Scientist: The target is a HeH/LEM domain-containing protein from Neisseria. How does a minibinder cover a patch of leucines when acidic side chains lie all around it?

Target sequence: MMVEKPVFYEVHPVSDERRAALLAAGYLIIDAVFQPEGYENPPDPQADERPSEKGLTVAQLREELAALGVSVPADAKKADLEALLEAELAKRDGGGD

Starting binder: SKLRRLERALRELARAKTKAARRKKLARVMRIAGRSGLLRKLANSFPDVVDRARIFFIIILINKYREAKSEKDQEEAFDSIVRQAQRIYRKLQ

The predicted pose of the binder on its target:
């Protein structure tokens, strides 16, 4: 039986490790610039195992914001902390007070 | 050393002038950093608290870049990463 490989559209260049993971999942890899409108990629084989650089923790974000002199609410969620970090760095880029 | 290679790759990303060169340099940054928490280690080696914070923000942005579902979101994350690298290594006072 001919089994057509699911297509995974990936932004190029593709690292050797990423290519190997996508090929191991059985995917045909095509540059994302050719992805048809509305096409949904099949499951990313590394979605749950992709954090060689996992994101920052809440504790780490609070520590960095404190070092920058930013007051944060005790109940701030991770997304709020990330937005505060982005805003503070933008201010320091000379985007104004 | 691995940290030196990562720092060099990030500096080269900051200095790259064309979009194609920037894409290649980012791919190299991600390849070097992608296995070991090395961007965290690089951040902790910077004495300047702003530069350290920018590298931590690059970690967030790389995750957004990898997870982007549209070319637009991917380009926005990409441009942000380049901008942060430029602020670290092209500090024109």
């Amino acid at each position: 039986m001919m089994v057509e490989k699911p297509v995974f559209y990936e932004v190029h260049p593709v690292s050797d490790e990423r290519r190997a993971a996508l090929l191991a999942a059985g995917y045909l890899i095509i540059d994302a610039v050719f992805q048809p409108e509305g096409y949904e990629n099949p499951p990313d084989p590394q979605a749950d195992e992709r954090p060689s650089e996992k994101g920052l923790t809440v504790a780490q974000l609070r520590e960095e914001l404190a070092a920058l002199g930013v007051s944060v609410p005790a109940d701030a969620k991770k997304a709020d902390l990330e937005a505060l970090l982005e805003a503070e760095l933008a201010k320091r880029d000379g985007g104004g007070d | 050393s691995k940290l030196r290679r990562l720092e060099r790759a990030l500096r080269e990303l900051a200095r790259a002038k064309t979009k194609a060169a920037r894409r290649k340099k980012l791919a190299r940054v991600m390849r070097i950093a992608g296995r070991s928490g090395l961007l965290r280690k690089l951040a902790n080696s910077f004495p300047d608290v702003v530069d350290r914070a920018r590298i931590f923000f690059i970690i967030i942005l790389i995750n957004k870049y990898r997870e982007a579902k549209s070319e637009k979101d991917q380009e926005e994350a990409f441009d942000s990463i380049v901008r942060q690298a430029q602020r670290i290594y092209r500090k024109l006072q």

Colleague: It starts with its fourth helix laid across that patch. All structures and binding effects here are computed, with no experimental measurements behind them.

Scientist: With mutations always on the binder, what does arginine 87 to asparagine do?

Colleague: Arg87 forms a salt bridge with target Asp93. Predicted affinity hardly changes in the mutant. Asn87 hydrogen-bonds to the same aspartate, which may compensate.

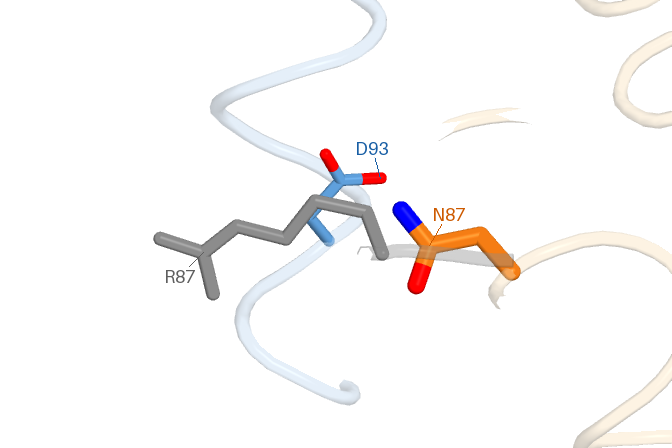
Arginine 87 to asparagine beside target Asp93, with the old side chain gray, the new one orange and target residues blue. Here and below, any dashes link polar atoms that lie close in one sampled model; the text follows the consensus of the predictions, so the two can differ.

Scientist: And glycine 34 to tyrosine?

Colleague: Gly34 grazes target Ser52. The predicted effect is neutral, although Tyr34 gains a hydrogen bond to target Arg18.

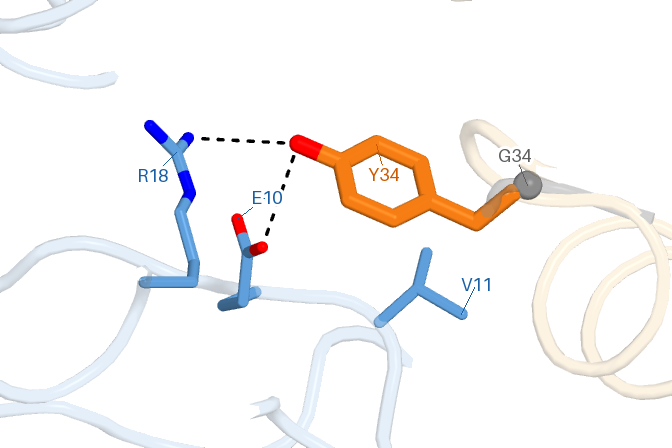
Glycine 34 to tyrosine near target Glu10, Val11 and Arg18, with the old binder overlaid on the new pose.

Scientist: Glycine 34 to asparagine, with arginine 66 to methionine?

Colleague: Both original residues brush target Ser52. Predicted affinity stays similar. The binder shifts, with Asn34 skimming target Arg50 and Met66 making no lasting contact.

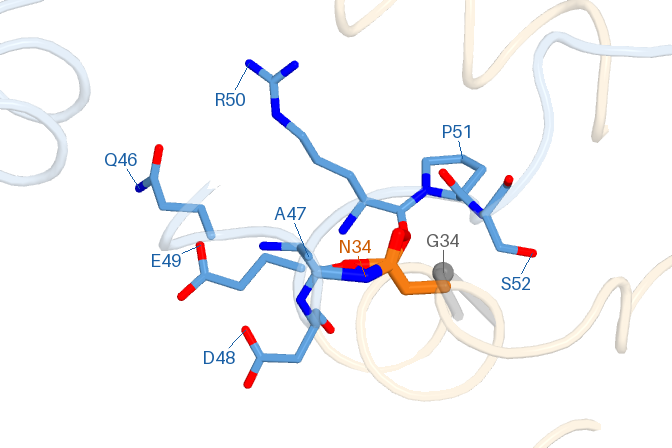
Glycine 34 to asparagine near target Arg50 and Ser52, with the old binder overlaid on the new pose.

Scientist: What about leucine 39 to asparagine?

Colleague: Leu39, in the third helix, rests against target Glu53. This mutation is expected to hurt. Asn39 loses that contact and the binder moves, bringing its Asn63 and Arg66 against Glu53. Those contacts apparently cannot replace the leucine's packing.

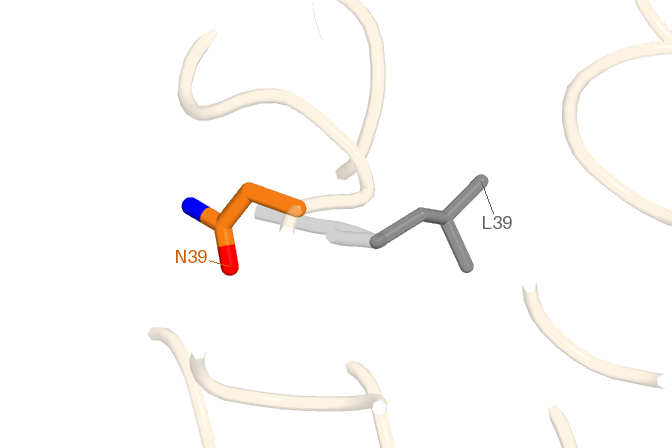
Leucine 39 to asparagine, with the old binder overlaid on the new pose and no target residue close enough to draw.

Scientist: Leucine 39 to lysine, plus isoleucine 60 to lysine?

Colleague: Leu39 meets target Glu53, while Ile60, in the fourth helix, contacts target Leu56 and Glu82. Predicted affinity decreases sharply, and the model cannot place the binder reliably. Burying a charge near leucine may be costly, but neither mutation is isolated.

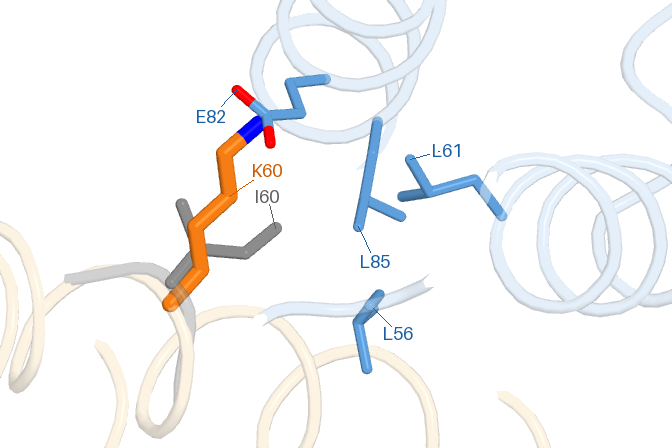
Isoleucine 60 to lysine, overlaid on the earlier pose near target Leu56, Leu61, Glu82 and Leu85.

Scientist: Arginine 35 to histidine?

Colleague: Arg35 sits in a binder loop without a stable target contact. Predicted binding is much the same. The pose shifts, but His35 finds no partner either.

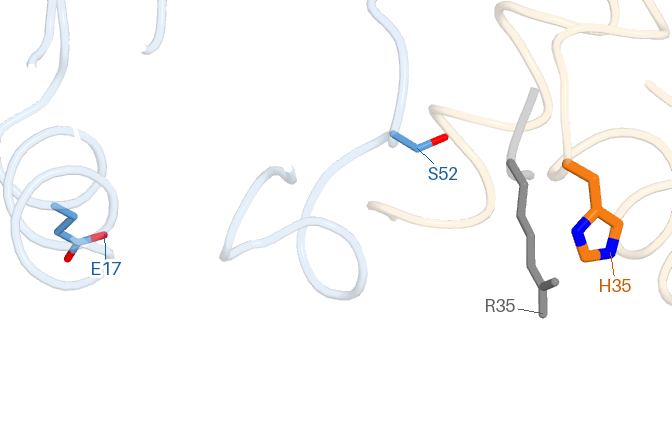
Arginine 35 to histidine, with target Glu17 and Ser52.

Scientist: How about phenylalanine 56 to leucine and phenylalanine 57 to leucine?

Colleague: From the fourth helix, Phe56 covers target Leu56 and Glu64, and Phe57 covers target Leu85, Glu86 and Leu89. The mutant is about as likely to bind, by the model. Both leucines keep those contacts, suggesting that aromatic rings are not essential.

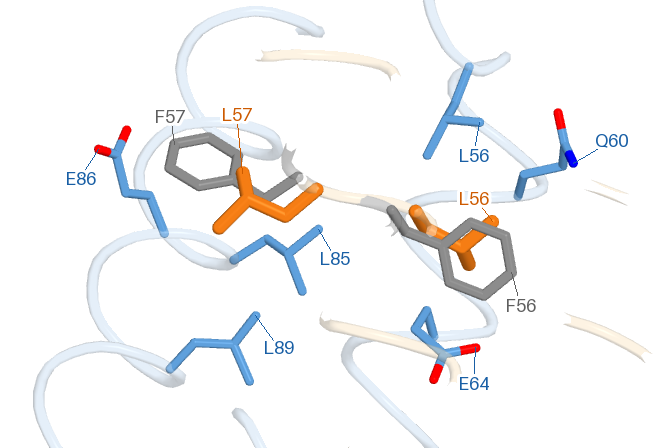
Phenylalanines 56 and 57 to leucine, with target Leu56, Glu64, Leu85 and Leu89.

Scientist: Glycine 34 to alanine, with arginine 40 to serine?

Colleague: Gly34 grazes target Ser52, and Arg40 hydrogen-bonds to the backbone of target Gly55. The predicted effect is neutral. In a shifted pose, Ala34 meets target Asp48 and Ser52, and Ser40 hydrogen-bonds to target Glu53. Binder Val49 loses target Leu68, so gains and losses may cancel.

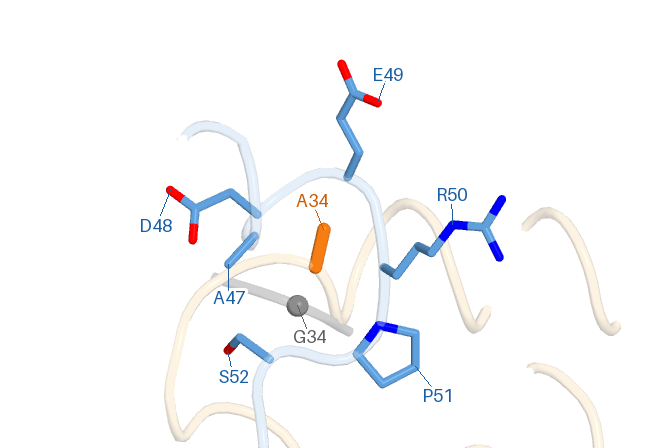
Glycine 34 to alanine, with target Asp48 and Ser52.

Scientist: Arginine 54 to asparagine, together with glutamine 84 to leucine?

Colleague: Arg54, in the fourth helix, lies against target Leu89 and forms a salt bridge with target Asp93. Gln84 lightly touches both. The predicted effect is strongly negative, and no dependable pose emerges. The lost charge pair is a plausible cause, though Leu84 could contribute.

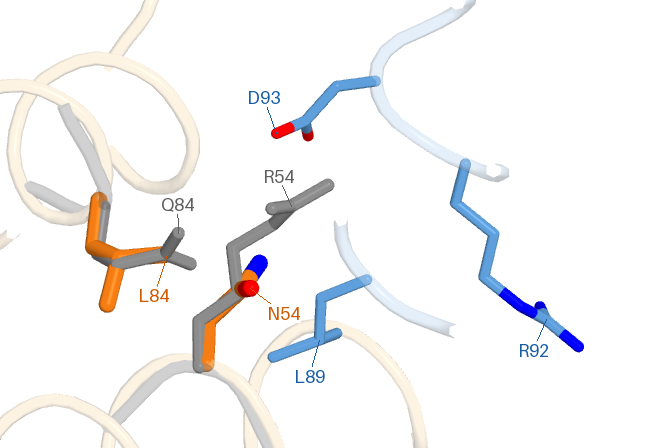
Arginine 54 to asparagine and glutamine 84 to leucine, overlaid on the earlier pose near target Leu89, Arg92 and Asp93.

Scientist: Leucine 38 to alanine?

Colleague: Leu38 hydrogen-bonds through its backbone to target Glu53. Predicted affinity holds steady. Ala38 has no persistent contact, so that bond seems dispensable.

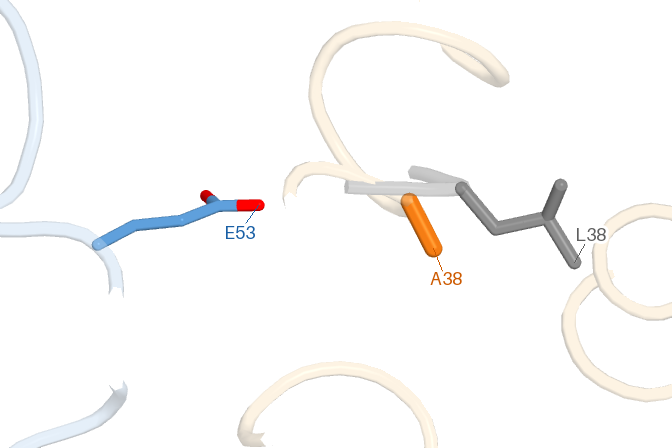
Leucine 38 to alanine, with target Glu53.

Scientist: And arginine 35 to lysine?

Colleague: Arg35 has no regular target partner, and the swap is expected to make little difference. Lys35 keeps the charge and only brushes target Glu17.

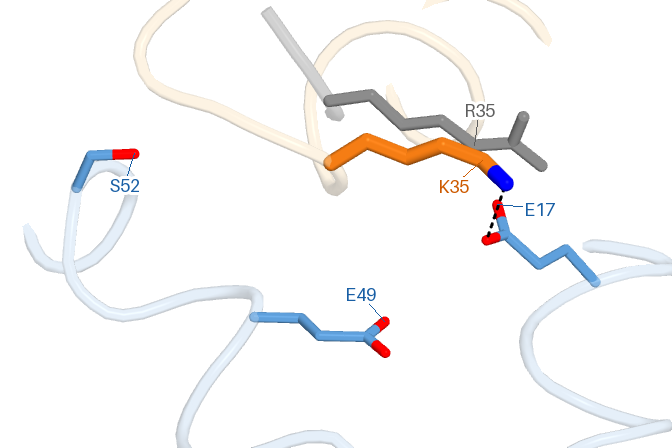
Arginine 35 to lysine, with target Glu17, Glu49 and Ser52.

Scientist: What does arginine 40 to glutamate do?

Colleague: Arg40 bonds to the backbone of target Gly55. Reversing its charge leaves predicted affinity about level. The binder shifts and Glu40 hydrogen-bonds to target Gln60, perhaps an even trade.

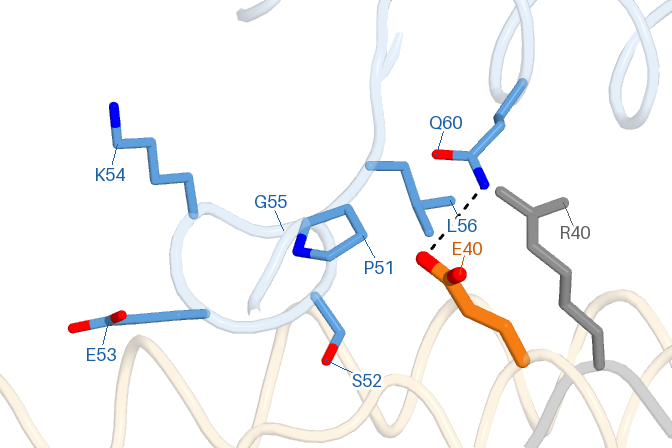
Arginine 40 to glutamate, with target Glu53, Gly55 and Gln60.

Scientist: Leucine 39 to asparagine, combined with arginine 54 to tyrosine?

Colleague: Leu39 contacts target Glu53, and Arg54 contacts target Leu89 and Asp93. This mutant is far less likely to bind, by the model, and its placement is uncertain. Asn39 is unfavorable alone, and losing the salt bridge probably adds to that.

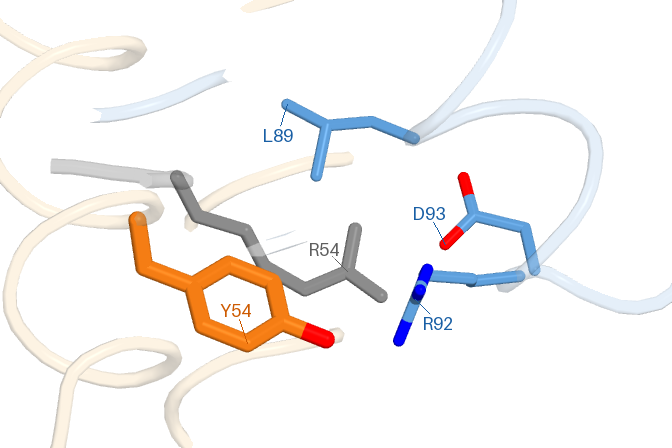
Arginine 54 to tyrosine, overlaid on the earlier pose near target Leu89, Arg92 and Asp93.

Scientist: Arginine 54 to phenylalanine, by itself?

Colleague: That replaces the same partner of target Leu89 and Asp93. Predicted affinity decreases greatly, again without a trustworthy pose. Here position 54 alone is responsible, presumably because a nonpolar ring cannot pair with aspartate.

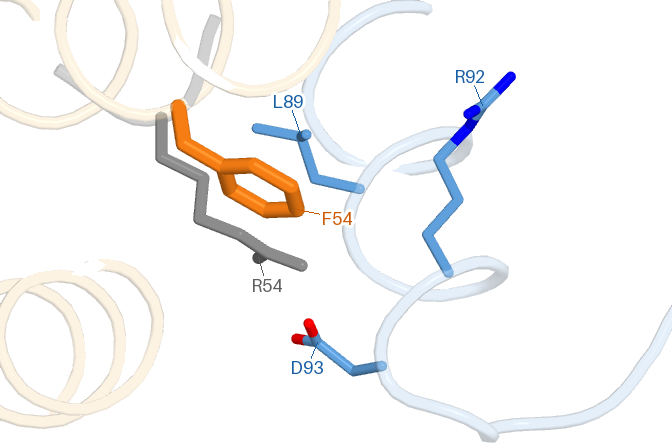
Arginine 54 to phenylalanine, overlaid on the earlier pose near target Leu89, Arg92 and Asp93.

Scientist: Tyrosine 65 to phenylalanine?

Colleague: Tyr65 makes no consistent target contact. The predicted effect is neutral, though Phe65 settles against target Val11. The starting binder remains the running best.

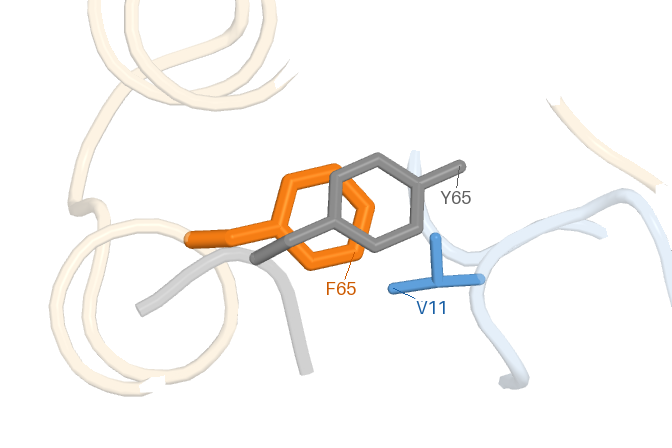
Tyrosine 65 to phenylalanine, with target Val11.

Scientist: Phenylalanine 56 to leucine, with arginine 87 to lysine?

Colleague: Phe56 covers target Leu56 and Glu64, and Arg87 pairs with target Asp93. The predicted effect is positive, and this mutant becomes the running best. The new leucine keeps both contacts, Lys87 touches Asp93 without a salt bridge, and binder Arg54 leaves target Leu89. These contacts don't explain the gain, and neither mutation can take sole credit.

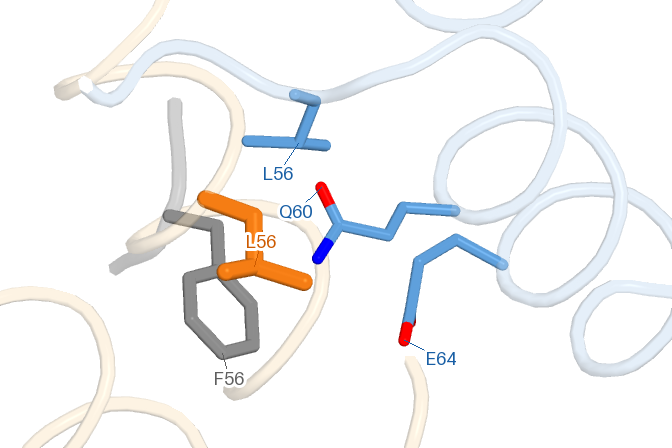
Phenylalanine 56 to leucine, with target Leu56, Gln60 and Glu64.

Scientist: From there, methionine 30 to leucine and leucine 56 to glutamate?

Colleague: Met30 leans on target Arg50, and binder Leu56 on target Leu56 and Glu64. The pair is expected to hurt badly and is not kept. The pose shifts, Leu30 loses contact, and Glu56 sits near target Glu64, which loses its salt bridge to binder Arg52. Repulsion between the glutamates is a likely contributor.

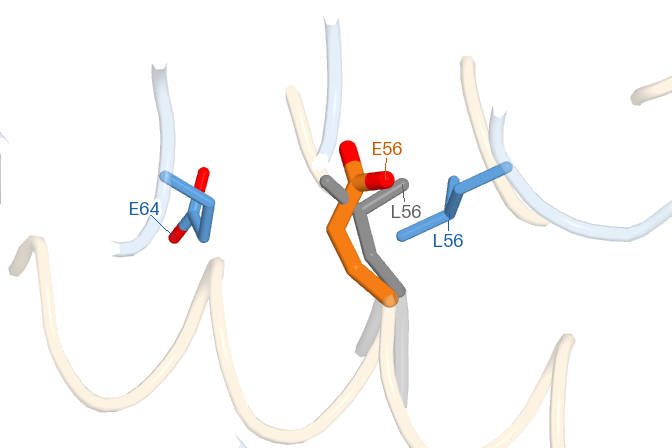
Leucine 56 to glutamate near target Leu56 and Glu64, with the old binder overlaid on the new pose.

Scientist: Serine 80 to lysine?

Colleague: Ser80, in the fifth helix, has no stable target contact. Predicted affinity increases, so the mutation joins the running best. Lys80 lies against target Glu86 and forms a salt bridge, probably because it has the reach and charge that serine lacks.

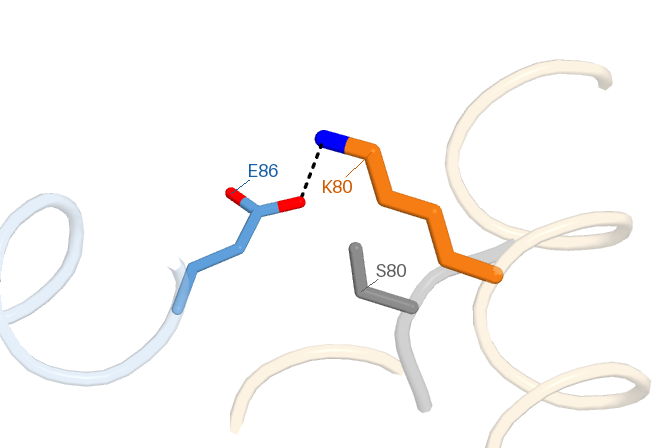
Serine 80 to lysine, with target Glu86.

Scientist: Glycine 34 to isoleucine, with isoleucine 60 to leucine?

Colleague: In the running best, Gly34 skims target Pro51, Ser52 and Glu53, and Ile60 rests on target Glu82. The predicted effect is strongly negative. The binder moves, with Ile34 against Ser52 and Leu60 still on Glu82. Added bulk or altered branching may spoil the fit, but the contacts don't settle it.

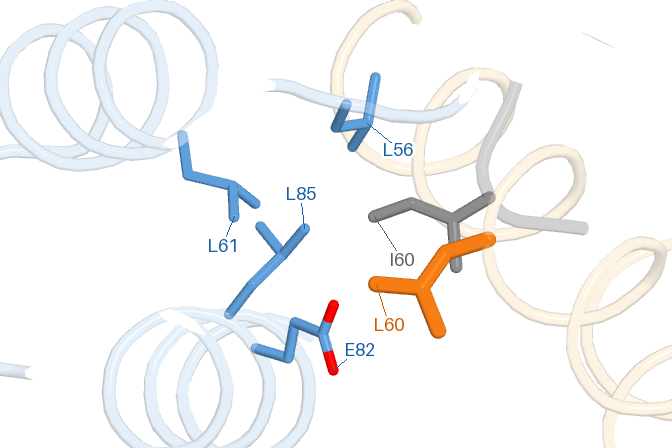
Isoleucine 60 to leucine, with target Leu56, Leu61, Glu82 and Leu85.

Scientist: Which design is best overall?

Colleague: The one carrying phenylalanine 56 to leucine, serine 80 to lysine and arginine 87 to lysine. By the model, it is far more likely to bind than the start, and its interface is confidently predicted.

Final binder: SKLRRLERALRELARAKTKAARRKKLARVMRIAGRSGLLRKLANSFPDVVDRARILFIIILINKYREAKSEKDQEEAFDKIVRQAQKIYRKLQ

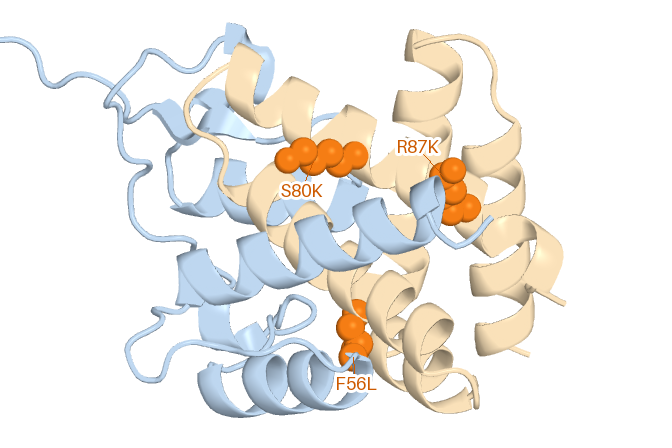
The final complex, with the target pale blue, the binder pale orange and side chains that differ from the start as orange spheres.

Scientist: So what does this target want from a binder?

Colleague: The predictions favor a nonpolar helical face bordered by positive charges. Binder Val49, Ala53, Leu56 and Phe57 cover the target's leucines, and leucines at both 56 and 57 are tolerated. Binder Leu39 and Ile60 meet target Glu53 and Glu82. Around them, binder Arg52, Arg54, Lys64 and Lys80 pair with target Glu64, Asp93, Glu82 and Glu86, respectively, with the most direct support for Arg54 and Lys80. Binder positions 35, 38, 40, 65 and 87 accept the substitutions tried.

The predictions disfavor replacing binder Arg54 or putting asparagine at 39. On the weaker evidence of paired mutations, they also disfavor an acid at 56, lysines at 39 and 60, and isoleucine at 34 alongside leucine at 60.